# Minibinder interface with ferrous iron transport protein A

Target, ferrous iron transport protein A from Chloroflexota: MSEVEVTDSFPLMFAEKGEVVWLTEIRSGDKLRRRLNELGLYVGMEVRVVQGSNSGPMILAVKNDTRLAVGRGMAQKIMVKRSKGAE

Starting minibinder, 94 residues: MKKLKDNEPYLLMVLKKNKEGKYDIKVFVTREDGSEATKTYTVPKATEENLKEFEKVLNEIKEEFGDYIENHFSILEVKDEDEDALKILNFLRQ

The binder's fourth strand pairs with the target through backbone hydrogen bonds, joining binder Ser74, Leu76 and Val78 to target Gly71, Ala69 and Arg67. Beside this pairing, the target offers a nonpolar patch made of Leu32, Leu36, Leu39, Leu68, Val70 and Met74, bordered by its basic Lys31, Arg35 and Lys77.

All structures and binding outcomes here are computational predictions, and none has been measured. Each step mutates the working design, meaning the best binder so far, and is compared with it.

## The paired strand and its flanks

Step 1 makes L76A in the fourth strand, where the leucine rests against target Ala69 and shares a backbone hydrogen bond with it. The mutation is predicted to strengthen binding greatly and enters the working design. Ala76 keeps the hydrogen bond without the side-chain packing, and the binder shifts, its N-terminal backbone gaining hydrogen bonds to target Arg27 and Lys77. A smaller side chain may let the paired strands settle together more comfortably.

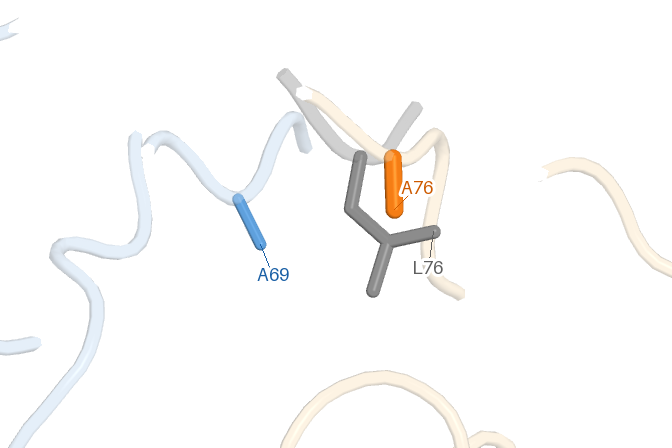
L76A beside target Ala69, with the old side chain in gray, the new one in orange and the target in blue. Throughout, dashed lines are the polar contacts of just the one model drawn; some don't hold up in repeat predictions, and the text doesn't count them.

Step 2, E77D, shortens the next residue of the strand, a glutamate lying against target Thr66 and Leu68. The variant is a poorer predicted binder and is set aside. Asp77 only grazes target Thr66, Arg67 and Leu68. Since the charge is unchanged, lost reach is the likely cause.

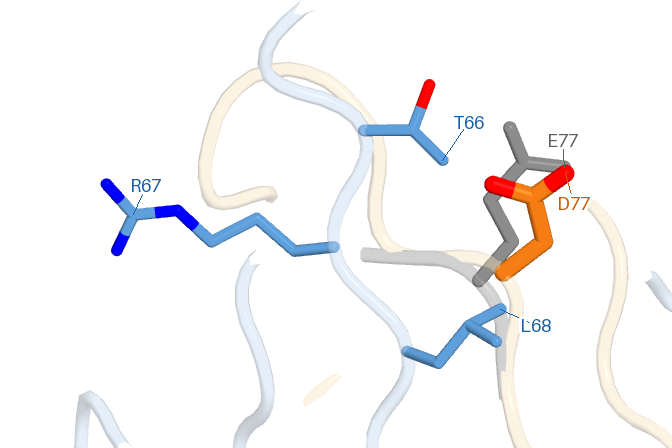
E77D with target Thr66, Arg67 and Leu68.

Step 3 combines E36W/F73Y. Binder Glu36, in the third strand, forms a salt bridge with target Arg35, while the binder's loop residue Phe73 touches target Leu32, Gly73, Met74 and Lys77. Predicted binding weakens sharply, and neither mutation is kept. In the shifted pose Trp36 finds no lasting partner, whereas Tyr73 keeps the phenylalanine's neighbors. The bulky indole or the added hydroxyl could be responsible, but this step cannot separate them.

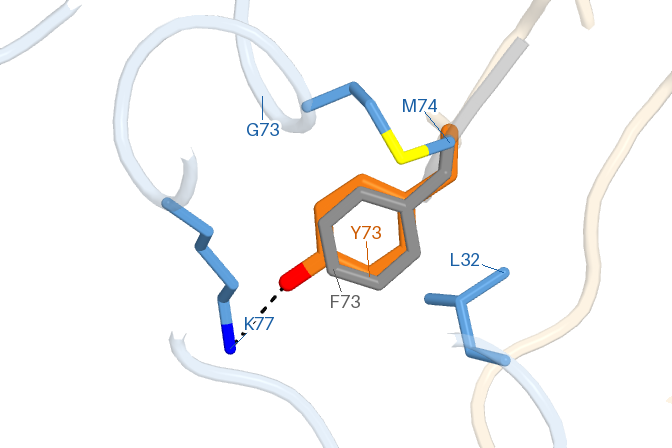
F73Y with target Leu32, Gly73, Met74 and Lys77.

In step 4, I75P replaces a fourth-strand isoleucine that sits against target Leu39, Leu41 and Val70. The result is a far poorer predicted binder, so isoleucine stays. Pro75 makes no consistent contact with the target, and the binder moves. Proline lacks an amide hydrogen and restricts the backbone, so it probably distorts the strand as well as giving up nonpolar packing.

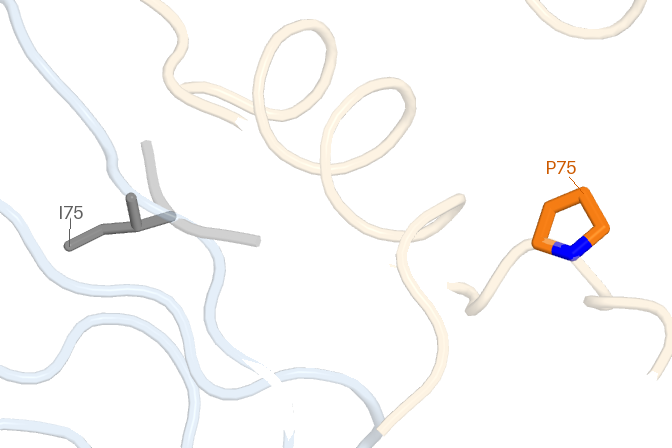
I75P, with the old binder superimposed on the new pose.

Step 5 tries E77Q at the binder glutamate that contacts target Thr66 and Leu68. This is predicted to weaken binding and is not retained. Gln77 still touches target Leu68 and adds a hydrogen bond to the backbone of target Leu39, while binder Leu89 leaves target Pro57. Together with E77D, this suggests that both length and negative charge matter here.

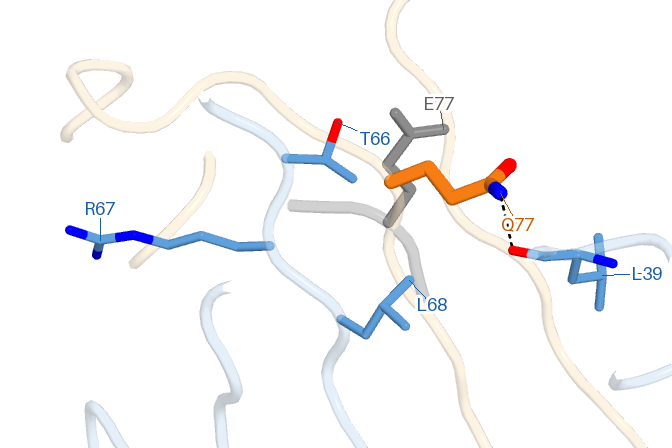
E77Q with target Leu39, Thr66, Arg67 and Leu68.

## The loops around the strand and the nonpolar patch

Step 6 introduces V14K/E81F. Binder Val14, in the first strand, touches target Leu39, and binder Glu81, in the loop after the fourth strand, has no stable partner in the working design. The pair is predicted to strengthen binding, and both mutations carry forward. Lys14 makes no lasting contact, while Phe81 lies against target Ile59 and Arg67. The pose shifts too, giving hydrogen bonds from binder Glu8 to the backbone of target Gly29 and from binder Tyr10 to target Arg35. The new aromatic packing is a plausible contributor, though neither mutation is tested alone.

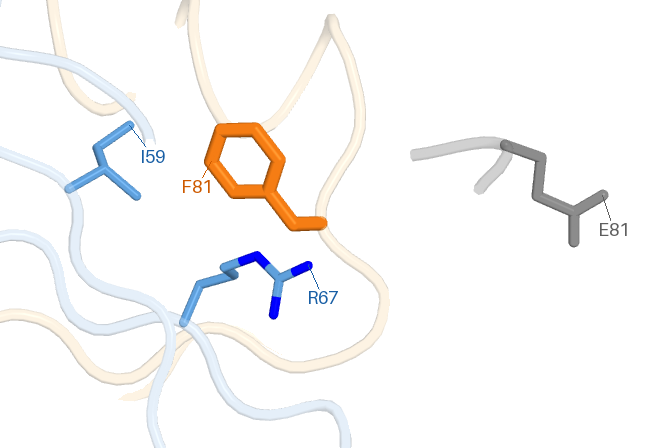
E81F with target Ile59 and Arg67, the old binder overlaid on the new pose.

Step 7, I75V, trims a binder side chain that now reaches target Leu36, Leu39, Leu68, Val70 and Met74. Predicted binding is essentially unchanged, and the working design keeps isoleucine. Val75 retains only target Leu36 and Leu68 as partners. A slightly smaller residue apparently suffices when it is still nonpolar, beta-branched and suited to a strand.

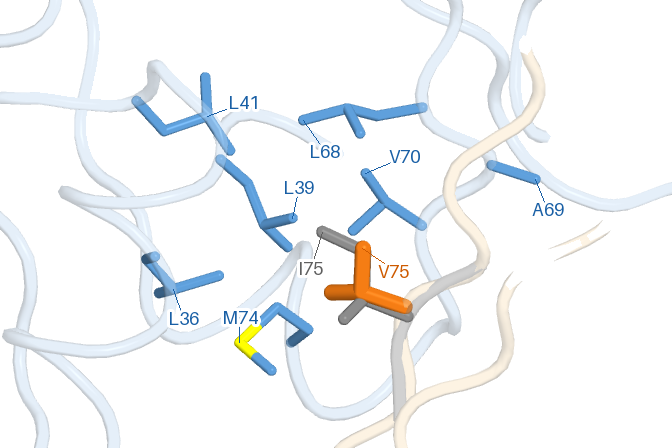
I75V among target Leu36, Leu39, Leu41, Leu68, Ala69, Val70 and Met74.

Step 8 makes F73P in the loop leading into the fourth strand, where the phenyl ring meets target Leu32, Gly73, Met74 and Lys77. This is a better predicted binder and becomes the working design. Pro73 touches just target Met74 and Lys77. Target Arg35 regains its salt bridge with binder Glu36 and loses its hydrogen bond with binder Tyr10. Proline may hold the loop in a shape that suits the strand pairing, outweighing the reduced packing.

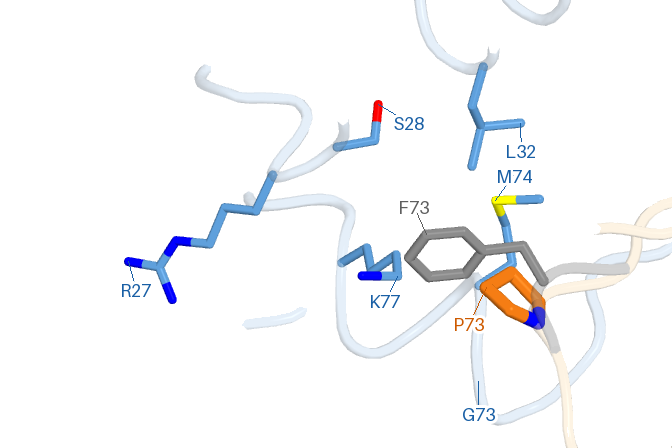
F73P with nearby target residues, including Leu32, Gly73, Met74 and Lys77.

Step 9 changes adjacent strand residues with S74G/I75E. Binder Ser74 pairs with the backbone of target Gly71, and binder Ile75 occupies the nonpolar patch. The combination is predicted to weaken binding severely and is dropped. Gly74 preserves the backbone bond, but Glu75 contacts only target Leu36 and Met74. A charge in the patch is probably costly, and glycine may also loosen the strand.

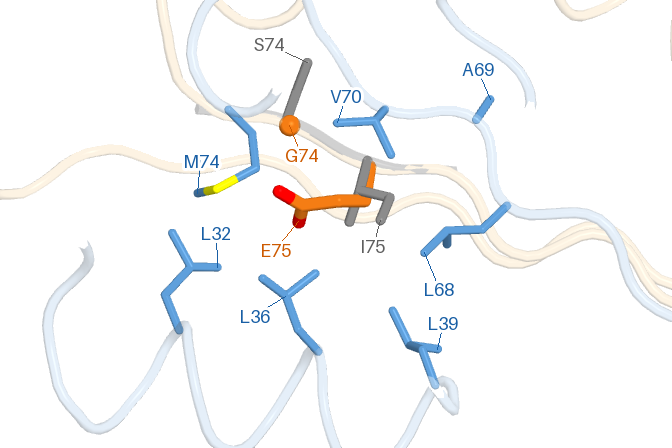
S74G/I75E with target Leu32, Leu36, Leu39, Leu68, Ala69, Val70 and Met74.

Step 10 applies I75E alone, at the isoleucine touching target Leu36, Leu39, Leu68, Val70 and Met74. It too is a far poorer predicted binder and is discarded. Glu75 holds on to target Leu36 only. This mutation is therefore enough for a large loss without S74G, probably because the carboxylate sheds water and finds no compensating partner.

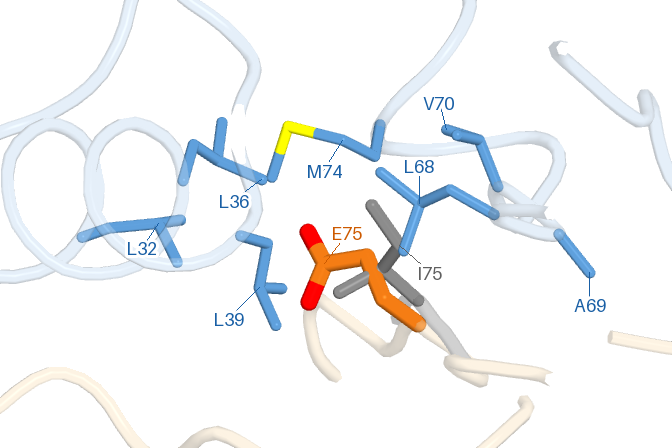
I75E with target Leu32, Leu36, Leu39, Leu68, Ala69, Val70 and Met74.

## The sheet facing the target helix

Step 11, E36S, replaces the binder's third-strand glutamate, which is salt-bridged to target Arg35. Predicted binding stays about level, and the working design is unchanged. Ser36 has no persistent target contact, so the bridge seems to add little, as is common for ion pairs exposed to water. Its loss alone is thus unlikely to explain step 3.

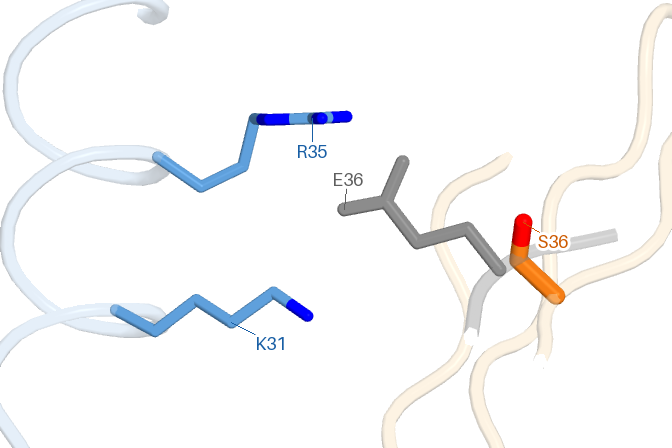
E36S with target Lys31 and Arg35.

In step 12, L12F enlarges a first-strand residue resting on target Arg35 and Leu39. The variant is neither a better nor a poorer predicted binder, so leucine remains. Phe12 meets the same target residues, suggesting that there is room for a ring but little extra for it to grip.

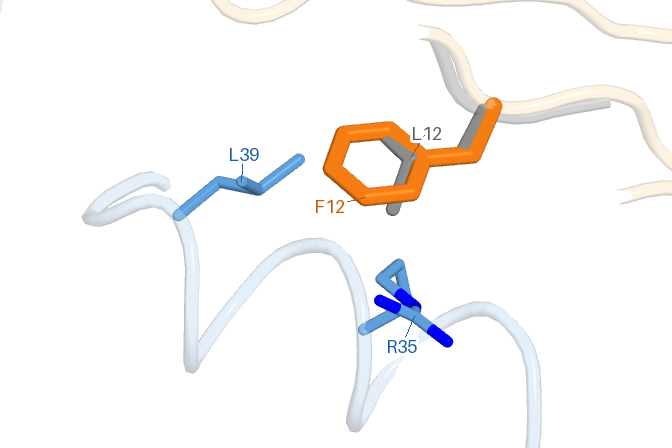
L12F with target Arg35 and Leu39.

Step 13 makes Y10Q on the same strand, where the tyrosine lies against target Leu32 and Arg35. Predicted binding is much weaker, and tyrosine is retained. Gln10 touches target Leu32 but not Arg35. Binder Glu8 also loses its salt bridge to target Lys77, and binder Ile75 parts from target Met74. The broad aromatic ring probably covers this helix surface in a way that a flexible polar side chain cannot.

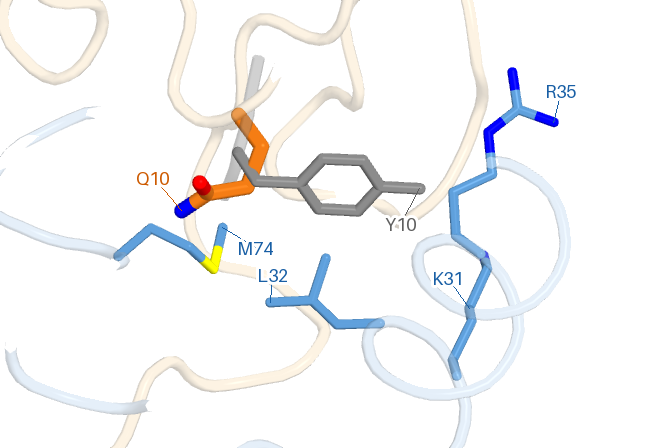
Y10Q with target Lys31, Leu32, Arg35 and Met74.

## The interface center and its charged rim

Step 14 pairs K14I/S74M. Binder Lys14 only brushes target Leu39, and binder Ser74 makes its backbone hydrogen bond to target Gly71. Together the mutations give a poorer predicted binder and are left behind. The new isoleucine has no steady partner, and the methionine keeps the backbone bond. Elsewhere, binder Glu36 loses target Arg35 and binder Ile75 loses target Leu68. These contacts do not reveal which mutation is responsible.

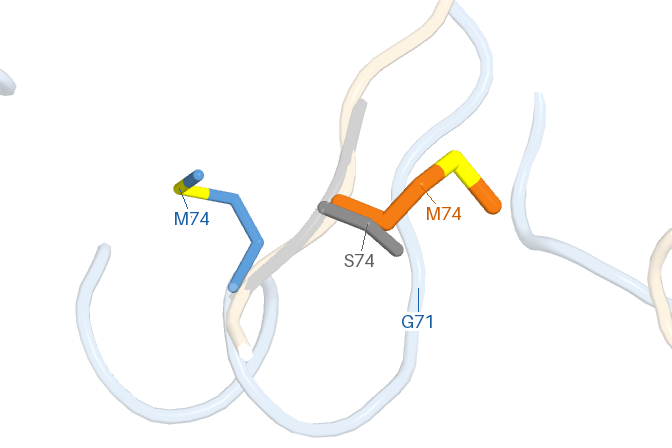
Binder mutation S74M with target Gly71 and Met74.

Step 15, I75W, puts tryptophan where the isoleucine nestles among target Leu36, Leu39, Leu68, Val70 and Met74. This is predicted to weaken binding greatly and is not adopted. Trp75 lies against the target helix at Leu32, Arg35, Leu36 and Leu39, giving up target Leu68, Val70 and Met74. The indole seems too large for the space that isoleucine or valine fits.

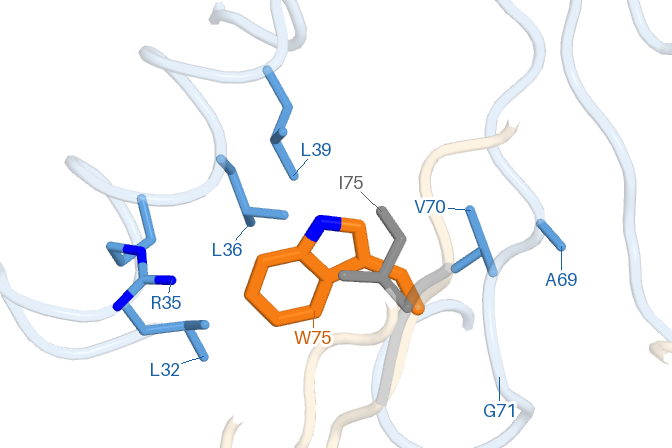
I75W with target Leu32, Arg35, Leu36, Leu39, Ala69, Val70 and Gly71.

Step 16 reverses a charge in the binder's N-terminal loop with E8K. The glutamate hydrogen-bonds to the backbone of target Gly29 and forms a salt bridge with target Lys77. Predicted binding weakens, so Glu8 stays. Lys8 makes no lasting contact, and the bridge from binder Glu36 to target Arg35 also disappears. Lysine cannot accept hydrogen bonds as a carboxylate does, and the basic rim likely repels it.

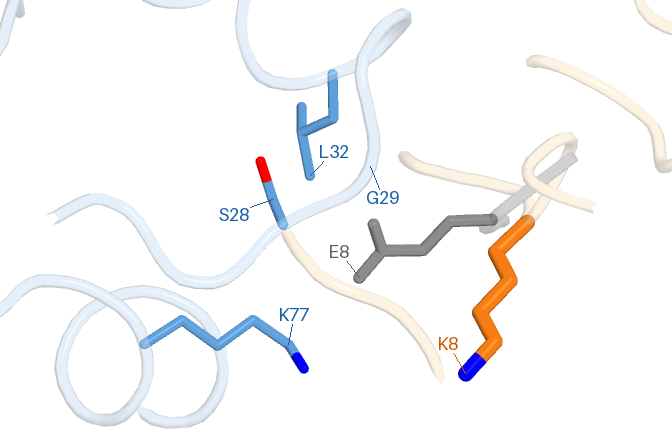
E8K with target Ser28, Gly29, Leu32 and Lys77.

Step 17 combines Y10V/E77D. Binder Tyr10 contacts target Leu32 and Arg35, and binder Glu77 now contacts target Leu39 and Leu68. The variant is a far poorer predicted binder, and the working design stands. The binder takes a different pose, with Val10 against target Leu32 and Met74 and Asp77 lacking a stable contact. Earlier steps suggest that both mutations could contribute, but their shares are unknown.

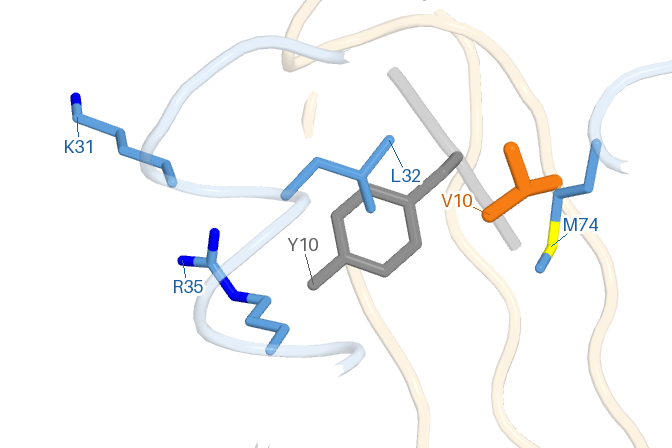
Y10V with target Lys31, Leu32, Arg35 and Met74.

## The whole interface

The best design overall comes from step 8. It carries V14K/F73P/L76A/E81F and is a far better predicted binder than the start, with a confidently modelled interface.

Final minibinder: MKKLKDNEPYLLMKLKKNKEGKYDIKVFVTREDGSEATKTYTVPKATEENLKEFEKVLNEIKEEFGDYIENHPSIAEVKDFDEDALKILNFLRQ

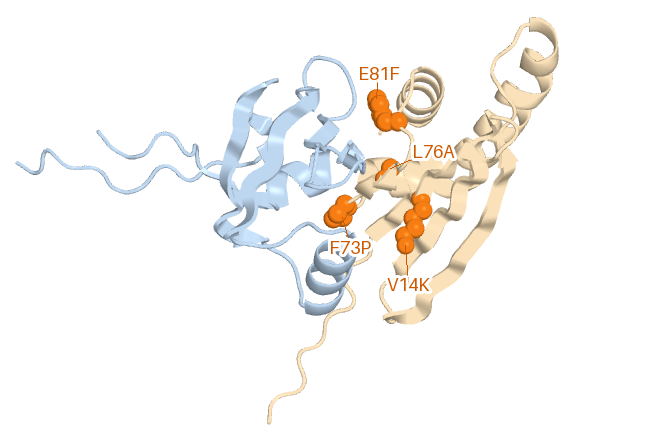
The final complex, with the target in pale blue, the binder in pale orange and side chains that differ from the start as orange spheres.

The predictions favor a binder strand whose positions 74, 76 and 78 pair with the backbone of target Gly71, Ala69 and Arg67. On that strand they prefer isoleucine or valine at 75 for the nonpolar patch, a small alanine at 76, and glutamate at 77. Around it, they favor binder Tyr10 against target Leu32 and Arg35, an acidic residue at 8 near target Lys77, and proline at 73. Binder Phe81 against target Ile59 and Arg67 is supported only in combination with binder Lys14.

Binder positions 12 and 36 look more forgiving, accepting phenylalanine and serine respectively. The predictions argue against proline, a negative charge or a bulky ring at binder position 75, removing the ring at 10, shortening or neutralizing the side chain at 77, and placing a positive charge at 8.